AMMECR1 domain-containing protein from Bacteria, the target: MTLDQKERKRLLTLARASMESSVTQKPLPDFGKLPDKFQEECGAFVSLHKNGELRGCIGYILPVKPLSETILEMAKAAALHDNRFYPVVQNELAQIDIEISVLTPPVEIPSYHEFQVGQHGIFIKLRGRQAVFLPQVAVEQKWDKETTLQHLCAKAGLPENAWQDPNMEFSVFEAIVFGEKE
The starting binder, a minibinder of 92 residues: RVLLTREQLELVIEALFALGFLSPEDDPEDVIEDVIERLGEGKEEFDAEELFEVLQEYMPGNEQFTELFSEMFLGPEATAENAFAFSLMLRI

Structure prediction before any mutation:
């Protein structure tokens, strides 16, 4: 899926409206007619930052709902249901910056050798545990492949060397990343 | 009333680990087995309200879990198909 500048701004407007409506317990405004492509099913993440620090980030890894519904739900979830953080409160809203990542469908790869830092987001699953990094994470942290895999395993609650386990499932994807501060 | 299959219940529990609601010190397979035993072995479908009560014992007083689970499985728009969507929720 491709998104032009107008479409990106429209999705950010949906995310902000959802976050603010959820935090203030007010109904969502009427958005009117949305682009038809927002009815296409896409995985997406909504990331919230406050003063440059992560404040919440929740998303769907697979395309199970229309993009517009995914953005509305994940903006609410990132604001209210990220267990790492207390729910966002009204006096924070003006200090929060929203970023959206719209995903290509993840593709299972035979091994970690196919994972390319800088191009791919990566998802792992092993023994009922799972975790994901968006493509920008390893680049921002300046991690090489092995360091990225070690941190991803730890995030999943697995031993840091579990990426060497032959039963680990690996999937890769790409993302269009855009935010209110661009 | 939402009724979950065993597969849907397993997906919900795995998602709760991925979202950080369940302790990484617990084994997902052991938690799933314990939950099913408490709900009734041999059942083909599980009541979401009963599942909620059992899961609260793992997460006592967690308001964020309560709010999220209620919206997905106990509210007026809840459906069993939400288990699949819930299983795909991940945090960064």
């Amino acid at each position: 899926m491709t998104l032009d500048q107008k479409e990106r701004k429209r999705l950010l407007t949906l995310a902000r409206a959802s976050m603010e409506s959820s935090v203030t317990q007010k109904p969502l405004p009427d958005f009117g007619k949305l682009p038809d492509k927002f009815q296409e099913e896409c995985g997406a993440f909504v990331s919230l930052h406050k003063n440059g620090e992560l404040r919440g980030c929740i998303g769907y890894i697979l395309p199970v709902k229309p993009l517009s519904e995914t953005i509305l739900e994940m903006a609410k979830a990132a604001a209210l249901h990220d267990n790492r953080f207390y729910p966002v409160v009204q006096n924070e809203l003006a200090q929060i910056d929203i970023e959206i990542s719209v995903l290509t469908p993840p593709v299972e790869i035979p091994s970690y050798h196919e994972f390319q830092v800088g191009q791919h987001g990566i998802f792992i699953k092993l023994r009922g545990r799972q975790a994901v990094f968006l493509p920008q994470v390893a680049v921002e942290q300046k991690w090489d492949k092995e360091t990225t895999l070690q941190h991803l395993c730890a995030k999943a609650g697995l031993p840091e060397n579990a990426w060497q386990d032959p039963n680990m499932e690996f999937s890769v994807f790409e993302a269009i990343v855009f935010g209110e501060k661009e | 009333r939402v009724l979950l299959t065993r597969e849907q219940l397993e997906l919900v529990i795995e998602a709760l680990f991925a979202l950080g609601f369940l302790s990484p010190e617990d084994d997902p397979e052991d938690v799933i087995e314990d939950v099913i035993e408490r709900l009734g072995e041999g059942k083909e479908e599980f009541d979401a309200e009963e599942l909620f009560e059992v899961l609260q014992e793992y997460m006592p007083g967690n308001e964020q879990f309560t709010e999220l689970f209620s919206e997905m499985f106990l509210g007026p728009e809840a459906t069993a198909e939400n288990a699949f969507a819930f299983s795909l929720m991940l945090r960064i």

Every statement about binding here was inferred from predicted structures; nothing was measured in a laboratory.

### S87D on helix 5

The first mutant replaced the binder's Ser87, a small polar residue near the end of helix 5. In the baseline, which was still the starting design, Ser87 made only slight contact with the target's Gln130. The edit put a negatively charged side chain there.

S87D was predicted to impair binding, so the baseline was unchanged. Asp87 hydrogen-bonded to Gln130 through both its backbone and its side chain, so the contacts do not explain the loss. A cost of placing a charge here is one possibility.

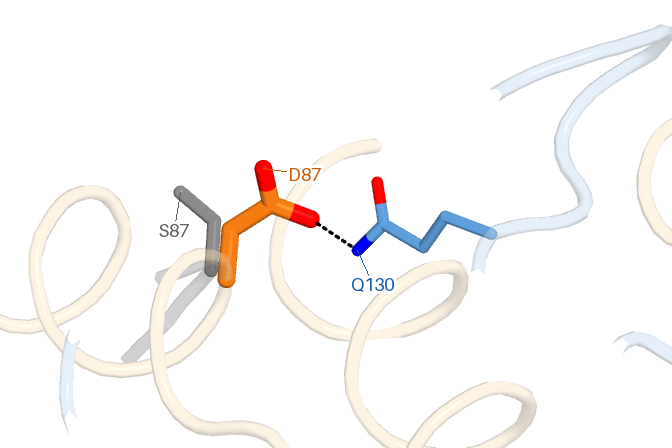
Close-up of S87D, with the old side chain in gray, the new one in orange and the target's Gln130 in blue. Dashes in these pictures mark polar contacts in a single prediction; the discussion ignores those that don't recur across predictions.

### M72E on helix 4

Met72 of the binder sat on helix 4 without any lasting contact to the target. The edit exchanged its flexible, hydrophobic side chain for an acidic one.

The mutant was predicted to be neutral, and the baseline stayed as it was. Glu72 came near the target's Glu73, which has the same charge, while the neighboring binder residue Glu71 gained a hydrogen bond to the target's His81. A mild repulsion and a modest gain may have offset each other.

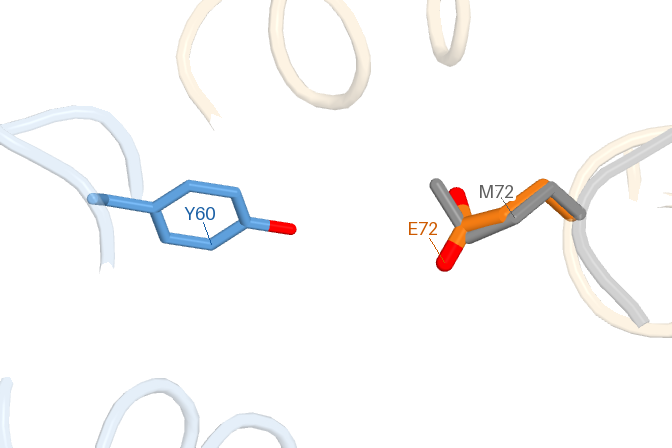
Close-up of M72E, with the target's Tyr60 drawn.

### S87A on helix 5

This mutant returned to Ser87 and its slight contact with the target's Gln130. Here the edit removed the hydroxyl group and left a small, nonpolar side chain.

S87A was predicted to be harmless, with no gain to carry forward. The backbone of Ala87 hydrogen-bonded to Gln130, although the binder's Phe84 no longer packed against the target's Val64. Set beside S87D, this suggests that the serine hydroxyl matters little and that a small, uncharged residue is tolerated.

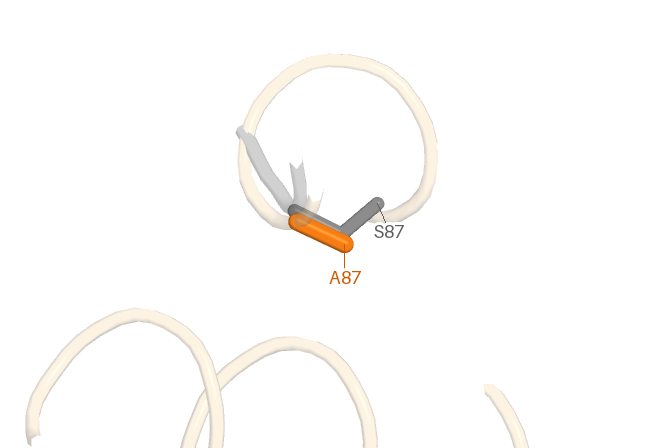
Close-up of S87A, where no target residue is close enough to be drawn.

### F21N in the loop after helix 1

Phe21 lay in a binder loop, its aromatic ring resting against the target's Asn83. The edit substituted a smaller, polar amide.

Binding was predicted to be worse with F21N, and Phe21 was kept. Asn21 had little contact with Asn83. The binder's Gln64 made new contacts with His81 and Asn83, but the backbone hydrogen bond between the binder's Leu88 and the target's Ile61 disappeared. The likeliest reason is the loss of the large ring's packing surface.

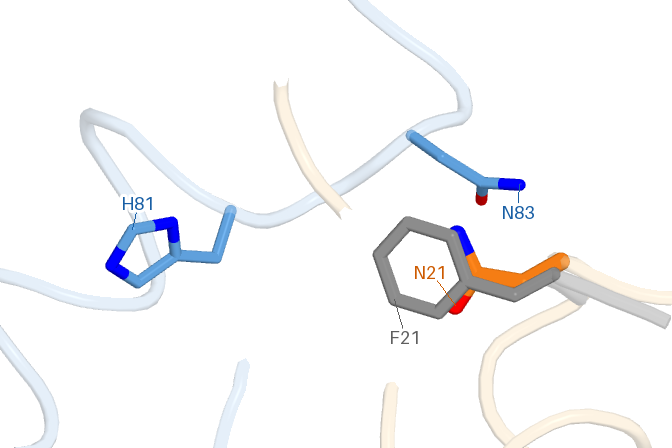
Close-up of F21N, with the target's His81 and Asn83 drawn.

### P24K in the same loop

The binder's Pro24 offered the target a backbone hydrogen bond, made to Arg129. The edit introduced a long, positively charged side chain.

P24K was predicted to be neutral, so proline remained in the baseline. Lys24 kept the backbone bond to Arg129, and its side chain added a hydrogen bond to the backbone of the target's Ala154 and packing against Gly157. The contacts do not show why these additions counted for so little.

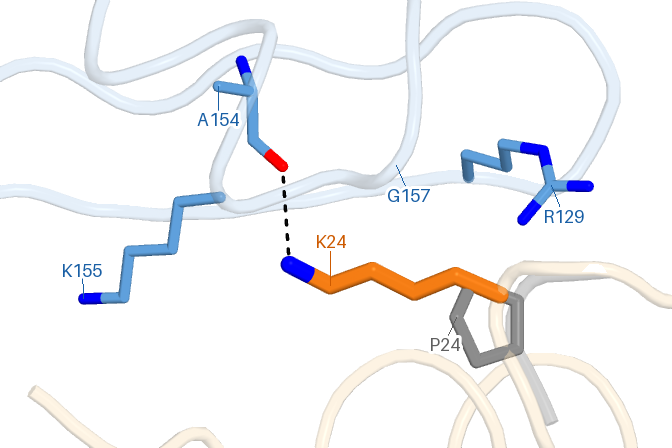
Close-up of P24K, with the target's Arg129, Ala154, Lys155 and Gly157 drawn.

### I92S at the C-terminus

Ile92, the binder's last residue, packed against the target's Phe45, Cys57, Val132 and Leu134. Its backbone also hydrogen-bonded to Cys57, Arg84 and Lys155. The edit replaced this branched hydrophobic side chain with a small polar one.

I92S was predicted to improve binding and was carried into the baseline. Ser92 still packed on Phe45, Cys57 and Leu134 and kept its backbone bonds to Cys57 and Arg84, but it lost the contact with Val132 and the bond to Lys155. Fewer contacts do not explain a gain; perhaps a small, polar residue simply suits the exposed end of the chain better.

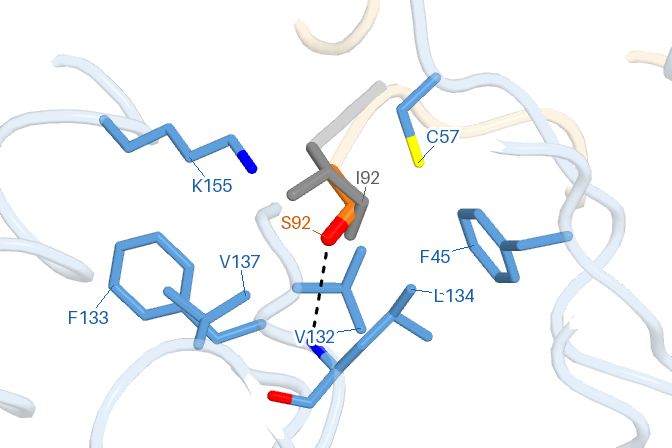
Close-up of I92S, with the target's Phe45, Cys57, Val132, Phe133, Leu134, Val137 and Lys155 drawn.

### L90E on strand 1

Leu90 sat on the binder's strand, packed among the target's Phe45, Ile61, Phe123, Gln130 and Val132, with backbone hydrogen bonding to Gly59. The edit put a charged side chain into these largely hydrophobic surroundings.

The mutant was predicted to be deleterious, and Leu90 stayed. Glu90 retained the backbone pairing and gained a side-chain hydrogen bond to Gln130, but lost its contact with Phe123. A negative charge among nonpolar side chains probably cost more than the new bond returned.

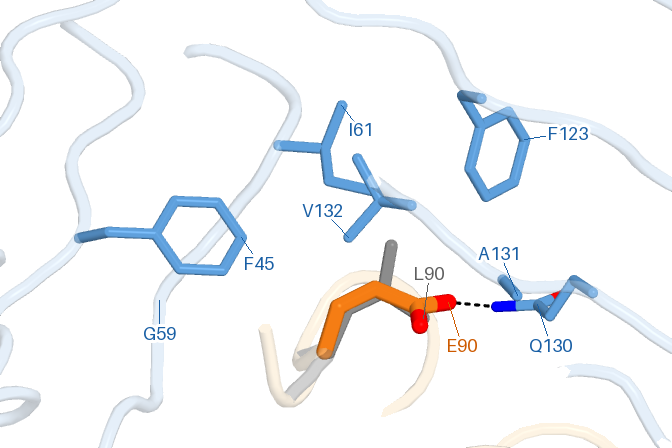
Close-up of L90E, with the target's Phe45, Gly59, Ile61, Phe123, Gln130, Ala131 and Val132 drawn.

### A85K on helix 5

Ala85 lay on helix 5 of the binder, its small side chain against the target's Tyr60. The edit extended it into a long, positively charged one.

A85K was predicted to be neutral, leaving the baseline with alanine. Lys85 still packed on Tyr60 and also reached the target's Lys65, another positive charge. The added contact may have been offset by repulsion between the two lysines.

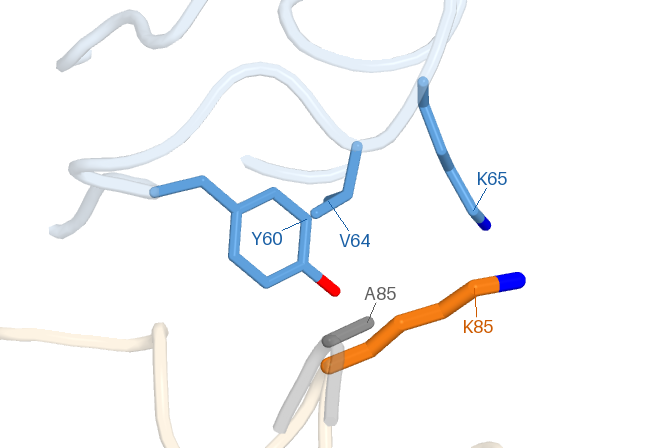
Close-up of A85K, with the target's Tyr60, Val64 and Lys65 drawn.

### E71D on helix 4

Glu71 of the binder formed a salt bridge with the target's Lys76. The edit kept the negative charge but shortened the side chain.

This mutant was predicted to be harmless, neither better nor worse than the baseline, which kept Glu71. Asp71 preserved the salt bridge with Lys76. That fits the outcome, since the pairing of opposite charges survived.

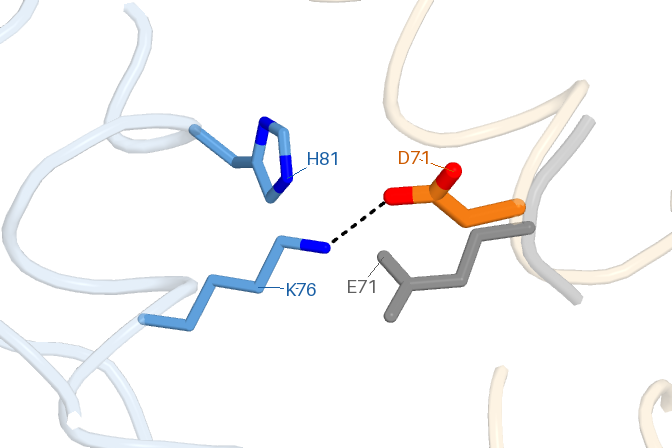
Close-up of E71D, with the target's Lys76 and His81 drawn.

### L88T at the end of helix 5

The binder's Leu88 packed on the target's Ile61, Leu62 and Val64, and its backbone paired with that of Ile61. The edit substituted a smaller side chain carrying a hydroxyl group.

L88T was predicted to bind far better, and it joined I92S in the baseline. Thr88 kept the backbone pairing with Ile61, but its side chain packed only on Leu62. The contacts therefore do not account for so large a gain.

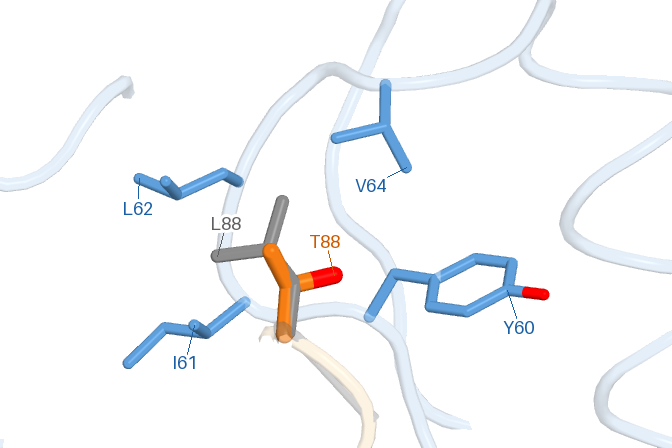
Close-up of L88T, with the target's Tyr60, Ile61, Leu62 and Val64 drawn.

### F17W on helix 1

Phe17, on the binder's first helix, just reached the target's Arg129. The edit enlarged one aromatic side chain into another.

Binding was predicted to be impaired by F17W, and Phe17 remained. Trp17 packed on the target's Arg129, Ala156 and Gly157, and the binder's Asp27 gained a salt bridge with Arg129. However, the backbone hydrogen bonds from the binder's Pro24 and Asp26 to Arg129 were lost. The bulkier ring may have disturbed the nearby loop's fit.

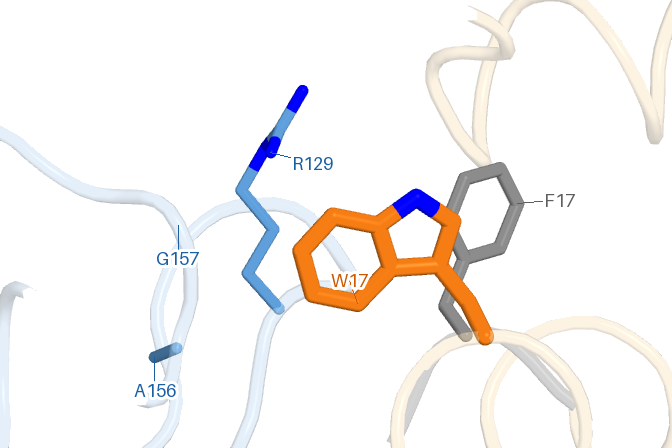
Close-up of F17W, with the target's Arg129, Ala156 and Gly157 drawn.

### E67Q on helix 4

Glu67 of the binder made only light contact with the target's His81. The edit removed its charge while nearly preserving its size and shape.

E67Q was predicted to be neutral, and the baseline kept glutamate. Gln67 touched His81 just as lightly. The negative charge at this position probably contributes little.

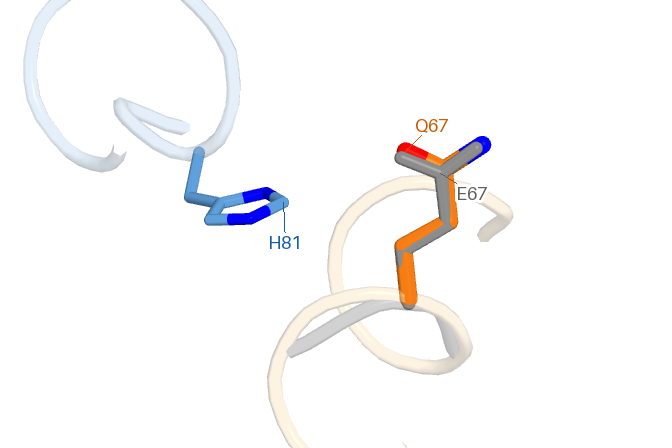
Close-up of E67Q, with the target's His81 drawn.

### A85K, on the updated baseline

The same edit was tried again now that Thr88 was in place. In this baseline, the binder's Ala85 packed on both Tyr60 and Val64 of the target.

Once more, A85K was predicted to be harmless but no improvement, and alanine stayed. Lys85 kept both contacts and added Lys65, again bringing two positive charges close together. The earlier inference still fits: extra contact, offset by repulsion.

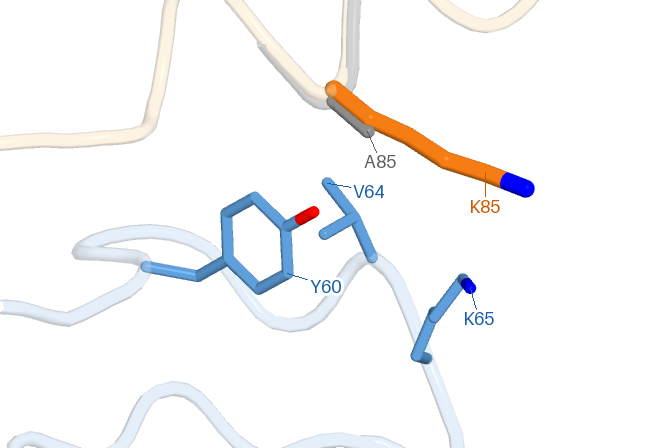
Close-up of A85K on the updated baseline, with the target's Tyr60, Val64 and Lys65 drawn.

### F86L on helix 5

Phe86 of the binder only grazed the target's Tyr60. The edit replaced its aromatic ring with a smaller hydrophobic side chain.

F86L was predicted to be neutral, so the baseline did not change. Leu86 had no lasting contact with the target. With so little contact to lose, a small effect is unsurprising.

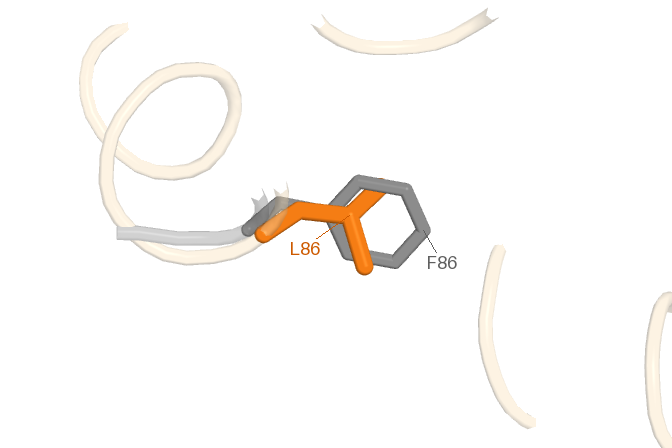
Close-up of F86L, where no target residue is close enough to be drawn.

### A18V on helix 1

Ala18 of the binder packed against the target's Gln130. The edit added a little hydrophobic bulk.

The mutant was predicted to bind worse, and Ala18 was retained. Val18 still packed on Gln130, but the binder's Glu14 lost its salt bridge with the target's Lys125, and both Glu14 and Pro28 lost their packing on Gly128. The extra bulk may have pushed the helix out of its earlier fit.

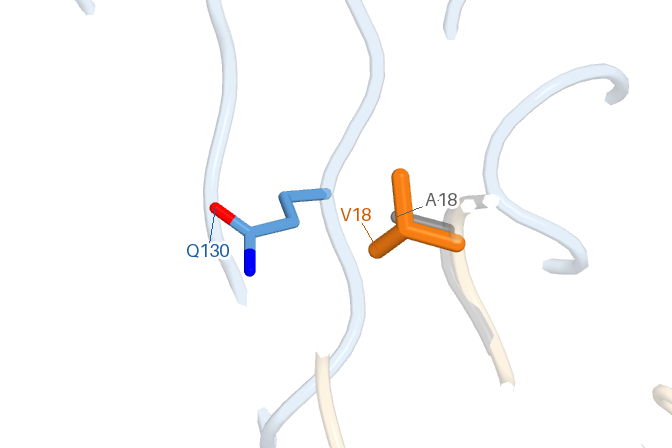
Close-up of A18V, with the target's Gln130 drawn.

### Q64M on helix 4

The side chain of the binder's Gln64 hydrogen-bonded to the backbone of the target's Leu80, Asp82 and Phe85, and packed on Pro87. The edit gave up that polar group for a flexible, hydrophobic side chain.

Q64M was predicted to be neutral, and glutamine was kept. Met64 lost the hydrogen bonds but packed on Leu80, His81, Asp82, Asn83 and Pro87. Broader packing seems to have compensated for the lost polar contacts.

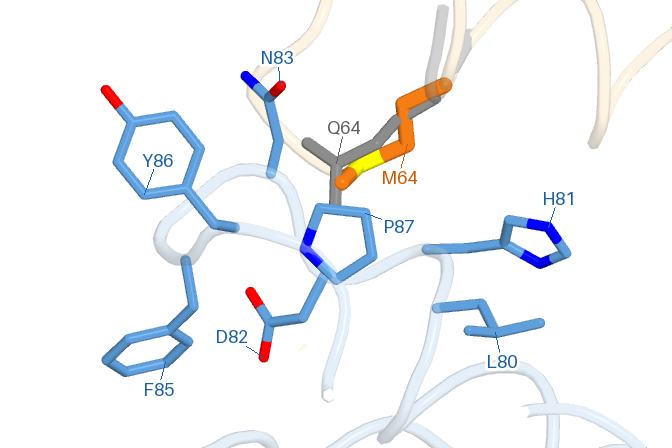
Close-up of Q64M, with the target's Leu80, His81, Asp82, Asn83, Phe85, Tyr86 and Pro87 drawn.

### M89W on strand 1

Met89, on the binder's strand, packed on the target's Ile58 and Tyr60. The edit replaced it with the bulkiest aromatic side chain.

M89W was predicted to be strongly deleterious, and Met89 stayed. Trp89 packed on Ile58, Met74, Ala77 and His81, but lost Tyr60. Elsewhere, the binder's Thr88 lost its backbone pairing with Ile61, and Gln64 lost its bond to Asp82. The large ring was probably too bulky to fit without disturbing its surroundings.

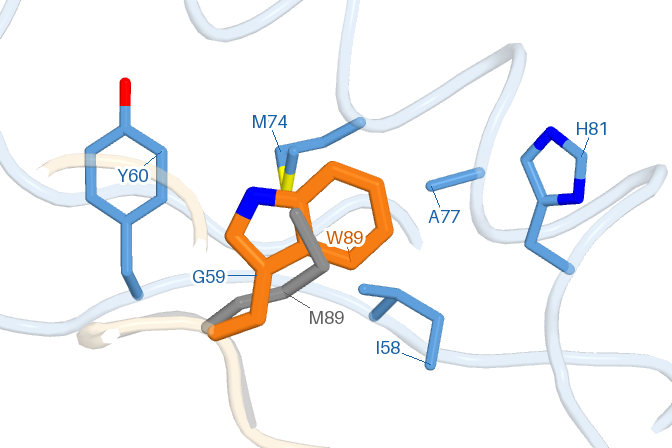
Close-up of M89W, with the target's Ile58, Gly59, Tyr60, Met74, Ala77 and His81 drawn.

### The final design and what this target wants

The best design carried two edits, I92S and L88T, and was predicted to bind far better than the start: RVLLTREQLELVIEALFALGFLSPEDDPEDVIEDVIERLGEGKEEFDAEELFEVLQEYMPGNEQFTELFSEMFLGPEATAENAFAFSTMLRS

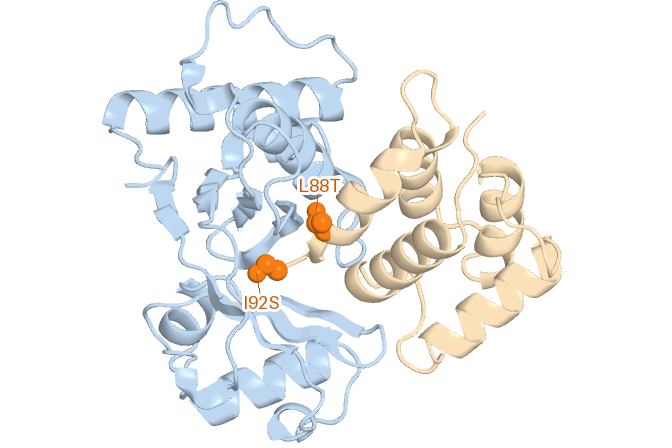
The whole final complex, with the target in pale blue, the binder in pale orange and the side chains that differ from the start as orange spheres.

The predictions favor a binder whose C-terminal segment pairs with the target through its backbone, position 88 with Ile61, 90 with Gly59 and 92 with Cys57. Within it, position 90 calls for a hydrophobic side chain such as leucine among Phe45, Ile61, Phe123 and Val132, and a charge there is best avoided. Position 89 favors methionine against Ile58 and Tyr60 over bulky tryptophan. Threonine at 88 and serine at 92 were favored over larger hydrophobic residues, though the contacts do not explain why.

On the other side of the interface, the predictions favor an aromatic ring at 21 beside the target's Asn83, phenylalanine rather than tryptophan at 17, and a small alanine at 18 beside Gln130. An acid at 71, long or short, can pair with Lys76. Glu14 pairs with Lys125, but that position was never edited directly.

Other positions look more forgiving. Position 64 accepted either polar or hydrophobic contact, and the single substitutions tried at 24, 67, 72, 85 and 86 changed little. Position 87 tolerated a small, uncharged residue but not aspartate. The broader caution is to avoid added bulk where the fit is already close, and not to assume that more contacts mean stronger predicted binding.